Interviewer: The target is a nucleoside 2-deoxyribosyltransferase from Hyphomicrobiales, with this sequence: MTSIYLAGPEVFLPGAVEMGRRKSALCAKYGFRGLYPLDAEFSGQESEGLSKQIFASNVGLIRACDAIIANLTPFRGPSADAGTVFEVGFAFGVGKPVFAFSNRIDPYLARVRCSHGPLVEKDGQFFARDGMSVENFGLSDNLMIDEAIRAQGREIVAQEVEELRLFTDLGAFEECLRQASRHFN

The starting design is a 63-residue minibinder: MSAEELREDIEIMSNGYDLFERKLRRAEAAGDGELTEYYRDYVDMYARIIDDLEDELEEELNS

Where do they meet?

Designer: The binder's first helix lies against the target's K52, Q53, A56, E41 and F42. Its second covers the target's G20, R21, the stretch from R33 to L38, and L61 and A64. Every structure and every change in binding here is a computer prediction, with no laboratory measurement behind it.

Interviewer: The first variant carries L19→N, L35→W and M45→Q. In that order, the old residues rest on the target's F42 and Q45, its R21, and its L35 and L61. Is affinity predicted to be enhanced?

Designer: No, diminished, and the variant has no reliable docked position. Swapping two hydrophobic side chains for polar amides may weaken the packing, and tryptophan may be too bulky, but the three effects can't be separated.

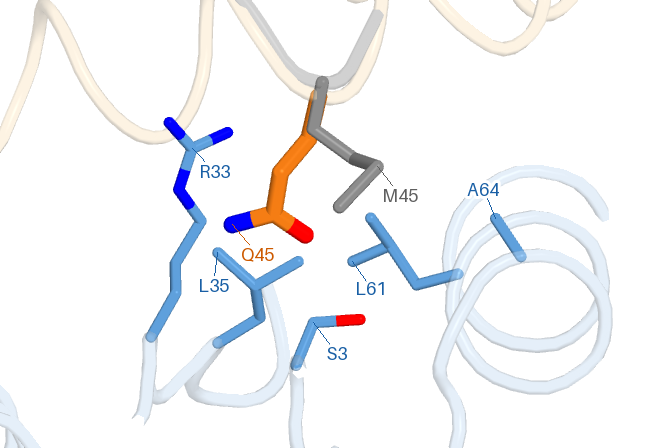
M45→Q near the target's L35, L61 and A64, with the variant overlaid on the earlier pose, the old side chain gray, the new one orange and target residues blue. In every panel, a dashed line is a polar contact in that particular model; only those that persist from model to model count as bonds in the text.

Interviewer: The binder's K23 lies against the target's E41 and forms a salt bridge with it. Is K23→Y worth pursuing?

Designer: No, it is predicted to bind worse, and its placement becomes uncertain. Tyrosine has no positive charge to offer the glutamate, which probably matters.

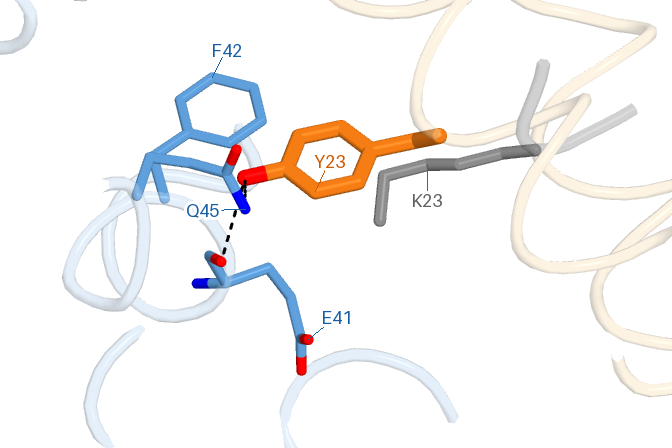
K23→Y beside the target's E41, F42 and Q45.

Interviewer: Take Y39→W with Y42→H. The binder's Y39 touches and hydrogen-bonds to the target's E41, while Y42 contacts the target's Y36 and L38 and bonds to the Y36 backbone. Should I prioritize the pair?

Designer: Yes, predicted binding rises, and this becomes the best design so far. W39 gives up its hydrogen bond but spreads over the target's V17, L38 and E41. H42 keeps the backbone bond and sits against the target's L35 and L38. The smaller ring may fit more easily, though either mutation could be responsible.

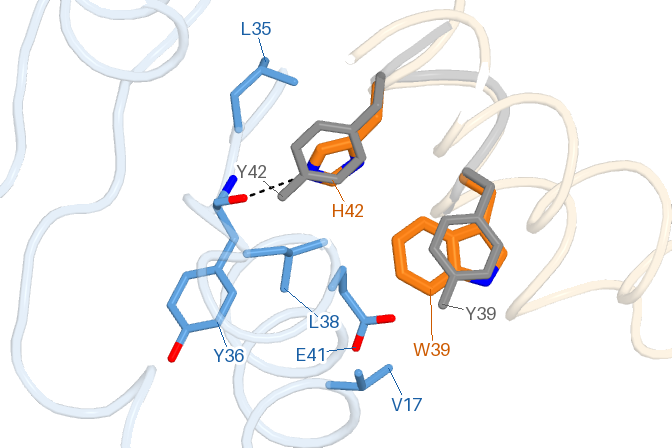
Y42→H and Y39→W among the target's V17, L35, Y36, L38 and E41.

Interviewer: What about N15→M with K23→R? The binder's N15 only grazes the target's Q53, and K23 has its salt bridge to the target's E41. Is computed affinity enhanced over the best design so far?

Designer: No, it is greatly diminished, with no dependable pose to inspect. Arginine keeps the charge, so either its different shape or the methionine at 15 may be the trouble.

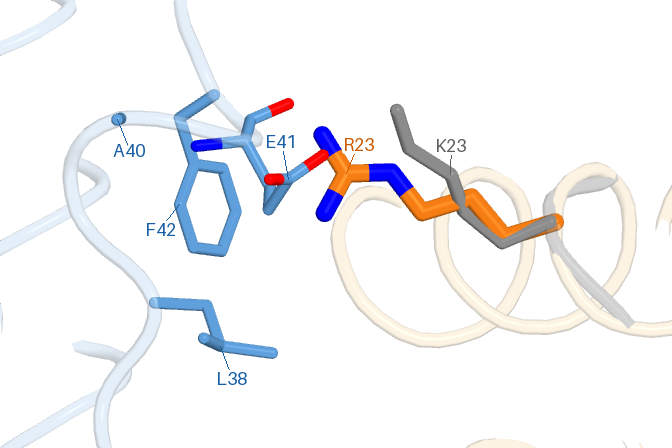
K23→R near the target's L38, E41 and F42, with the variant overlaid on the earlier pose.

Interviewer: Consider G16→Y with I49→F. The binder's G16 brushes the target's F42 and Q53, and I49 nestles against its L61 and A64. Is that worth pursuing?

Designer: No, it is expected to bind far worse, and no clear binding arrangement emerges. Both mutations add large rings facing the target, so crowding at either place is plausible.

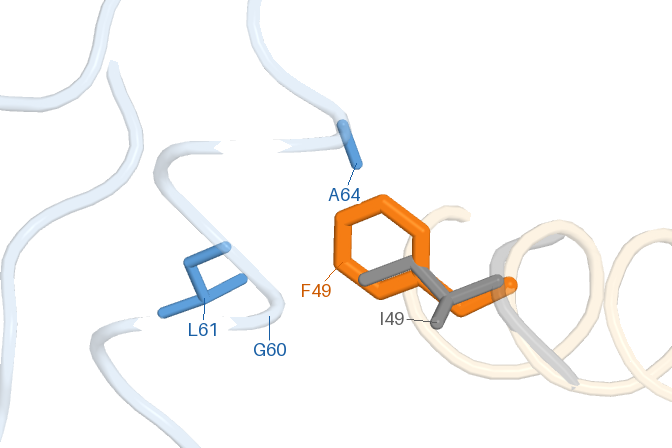
I49→F by the target's G60, L61 and A64, with the variant overlaid on the earlier pose.

Interviewer: Now E5→D with M13→F. The binder's E5 has no lasting contact, and M13 at this point scarcely reaches the target's A56 and S57. Should I prioritize this variant?

Designer: Yes, modelled binding rises, so both mutations carry forward. F13 covers the target's A56, S57 and G60, small residues that leave room for a ring. D5 still makes no steady contact, so phenylalanine is the likelier cause, although it isn't tested alone.

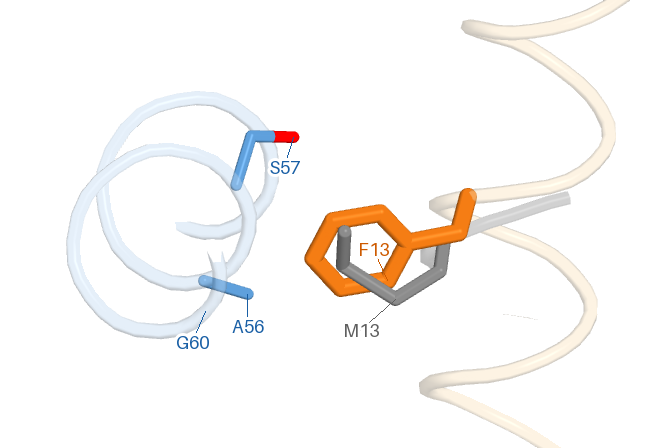
M13→F against the target's A56, S57 and G60.

Interviewer: W39→Y restores the binder's original tyrosine, replacing a tryptophan that now leans on the target's L38 and E41. Is predicted affinity enhanced?

Designer: Yes, greatly, making this the best design so far. Y39 lies against the target's E41 and hydrogen-bonds to it again, and the binder's F20 also regains contact with that glutamate. A hydroxyl reaching the carboxylate seems more useful than a larger ring. It also suggests that the earlier gain came from H42.

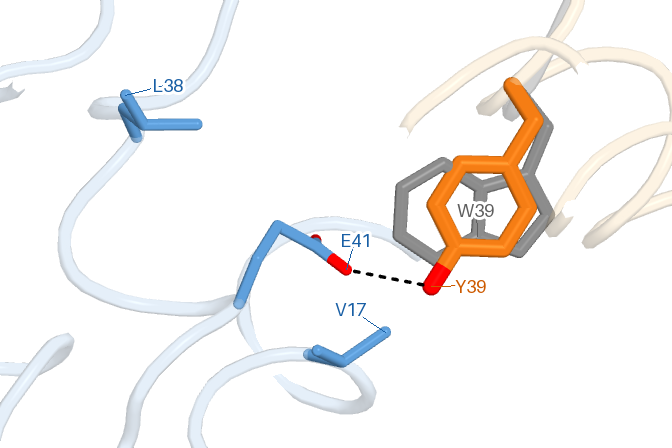
W39→Y near the target's V17, L38 and E41.

Interviewer: Y38→F comes with H42→F. The binder's Y38 rests on the target's G20, R21 and Y36, while H42 touches the target's L35 and bonds to the Y36 backbone. Are they worth pursuing?

Designer: No, the prediction is much weaker binding. The new F38 meets the target's G20, R21 and L38, and the binder's F42 meets the target's L35, Y36 and P37. Packing survives, but phenylalanine can't make the backbone hydrogen bond that both tyrosine and histidine make at 42. That may be the cost, though the lost hydroxyl at 38 could contribute.

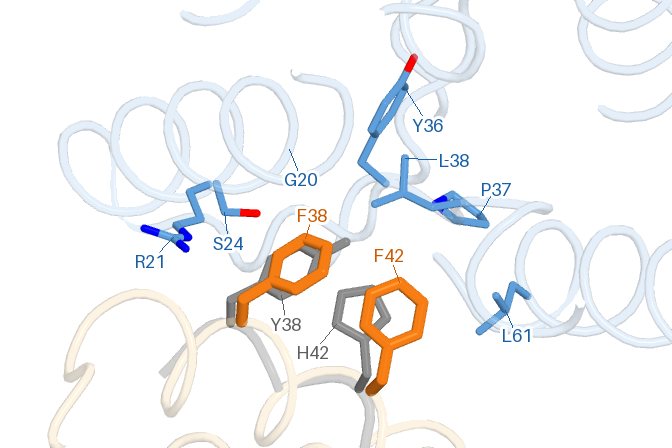
Y38→F and H42→F among the target's G20, R21, Y36, P37 and L38.

Interviewer: Another variant combines F13→I, K23→M and D41→T. The binder's F13 covers the target's A56, S57 and G60, while K23 and D41 form salt bridges with the target's E41 and R33 respectively. Should I prioritize it?

Designer: No, predicted binding falls sharply. I13 reaches only the target's A56, M23 hardly meets its E41, and T41 touches its R33 without a charge to pair. Reduced coverage and the lost salt bridges could each play a part.

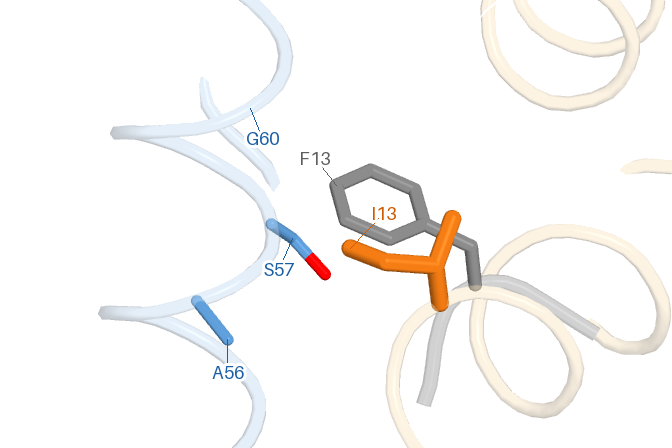
F13→I beside the target's A56, S57 and G60.

Interviewer: The binder's D44 also forms a salt bridge with the target's R33. Does D44→E enhance the computed affinity?

Designer: No, it is comparable, and the best design so far keeps D44. Glutamate makes the same salt bridge, presumably because the flexible arginine accommodates either length.

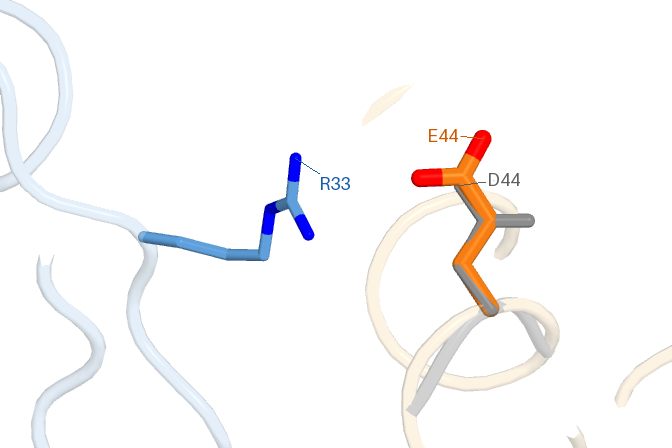
D44→E next to the target's R33.

Interviewer: Y39→K replaces the binder tyrosine that lies against the target's E41 and hydrogen-bonds to it. Is it worth pursuing?

Designer: No, it is modelled to bind worse. K39 forms a salt bridge with that glutamate but loses the packing. Tryptophan packs without bonding and lysine pairs without packing, so tyrosine probably does best by doing both.

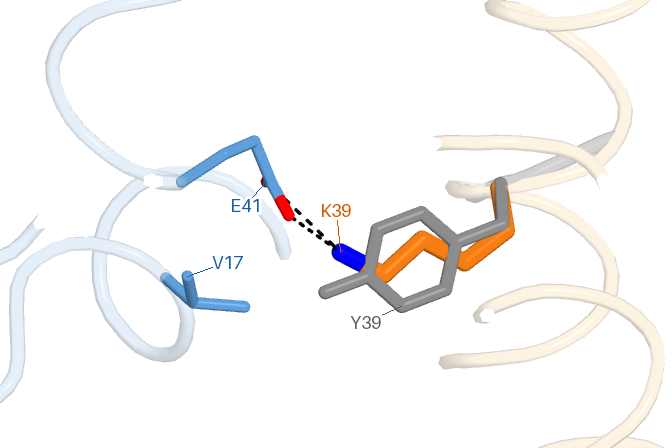
Y39→K near the target's V17 and E41.

Interviewer: What of E34→D with Y38→H? The binder's E34 touches the target's R21, and Y38 lies over its G20, R21 and Y36. Should I prioritize them?

Designer: No, predicted binding falls. D34 gains a salt bridge to the target's R21. H38 stays on the target's G20 and R21 and hydrogen-bonds to its S24, but leaves its Y36. Losing that aromatic contact may outweigh the new polar ones, though neither mutation is isolated.

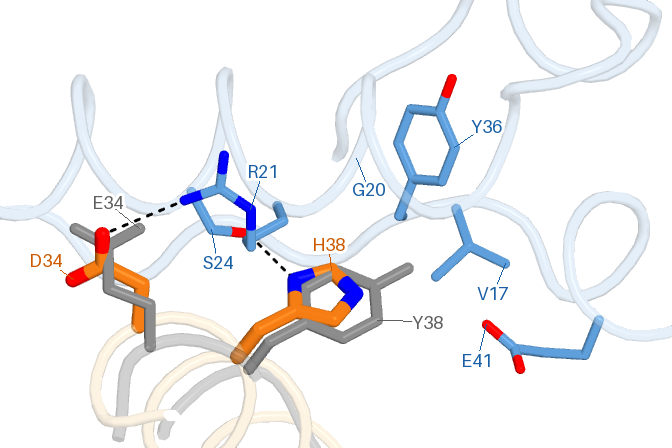
Y38→H and E34→D around the target's G20, R21, S24 and Y36.

Interviewer: G16→D adds a side chain where the binder's glycine just skims the target's Q53. Is affinity expected to be enhanced?

Designer: No, it is strongly diminished. D16 hydrogen-bonds to the target's S57, but the binder's F13 loses the target's A56, and both F20's packing and Y39's hydrogen bond with the target's E41 disappear. A carboxylate in this tight space probably disturbs how the helices sit.

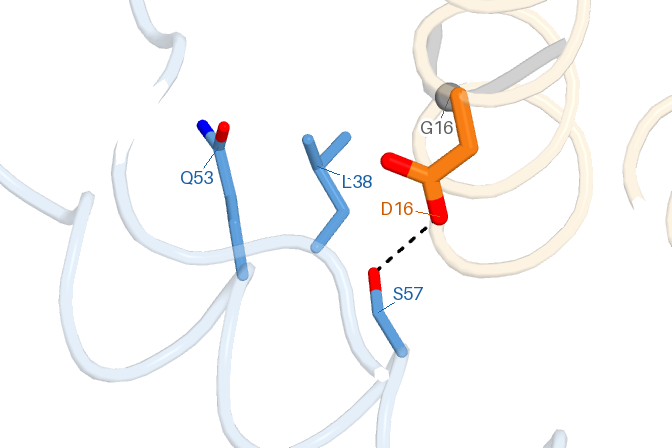
G16→D among the target's L38, Q53 and S57.

Interviewer: Suppose I12→L joins E34→D and Y38→H. The binder's I12 rests on the target's Q53 and A56, with E34 on its R21 and Y38 on its G20, R21 and Y36. Is that worth pursuing?

Designer: No, the predictions again show weaker binding. D34 and H38 repeat their earlier contacts. L12 touches the target's Q53 and makes a backbone hydrogen bond with it, but lets go of A56. The pair already falls short without leucine, so I can only say that leucine doesn't rescue it.

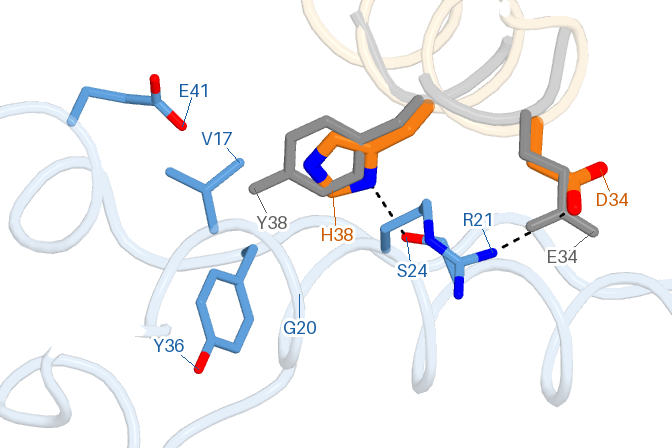
Y38→H and E34→D near the target's G20, R21, S24 and Y36.

Interviewer: Then there's F13→M, G16→S and D44→E. The binder's F13 covers the target's A56, S57 and G60, G16 is barely in reach of its Q53, and D44 pairs with its R33. Should I prioritize this combination?

Designer: Yes, computed binding rises, and all three are kept. S16 hydrogen-bonds to the target's Q53 and S57, and the binder's I12 backbone and N15 gain bonds to Q53 as well. M13 retains the target's A56 and S57, and E44 keeps the salt bridge. Small, neutral serine plausibly fits where tyrosine and aspartate don't. D44→E alone makes little difference, but the effects of S16 and M13 can't be separated.

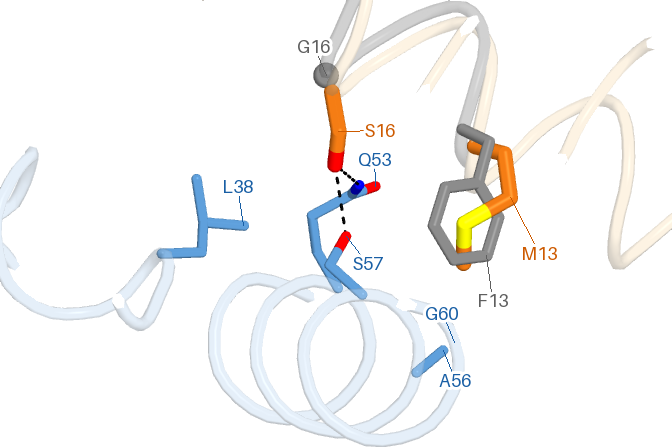
F13→M and G16→S beside the target's Q53, A56, S57 and G60.

Interviewer: Which design is best overall?

Designer: That last variant, which is predicted to bind far better than the start, with a confidently modelled interface. Its net mutations are E5→D, G16→S, Y42→H and D44→E, giving: MSAEDLREDIEIMSNSYDLFERKLRRAEAAGDGELTEYYRDHVEMYARIIDDLEDELEEELNS

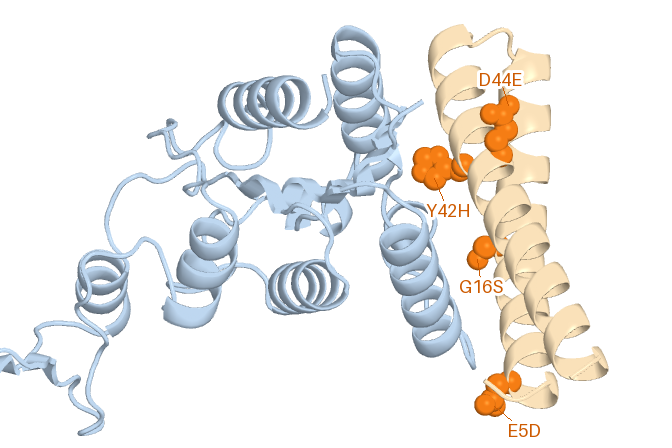
The final complex, with the target pale blue, the binder pale orange and the side chains that differ from the start as orange spheres.

Interviewer: So what does this target want from a binder?

Designer: The predictions favor hydrogen bonds set within close packing. On the binder, that means tyrosine at 39 for the target's E41, histidine at 42 for its Y36 backbone, and serine at 16 for its Q53 and S57. They favor keeping K23 opposite the target's E41, and acids at 41 and 44 opposite its R33, with either length serving at 44.

The binder's packing comes from I12 and methionine or phenylalanine at 13 over the target's A56, L19 and F20 around its E41, Y38 over its G20, R21 and Y36, and M45, Y46 and I49 around its L61. Many of these are changed only in combination, or never, so their individual importance is less certain.

The predictions argue against a negative charge at 16, tryptophan or lysine at 39, and tyrosine at 23. More tentatively, they disfavor large rings at 16 or 49 and a side chain at 42 that can't hydrogen-bond. A new polar contact tends not to pay here when it costs existing packing.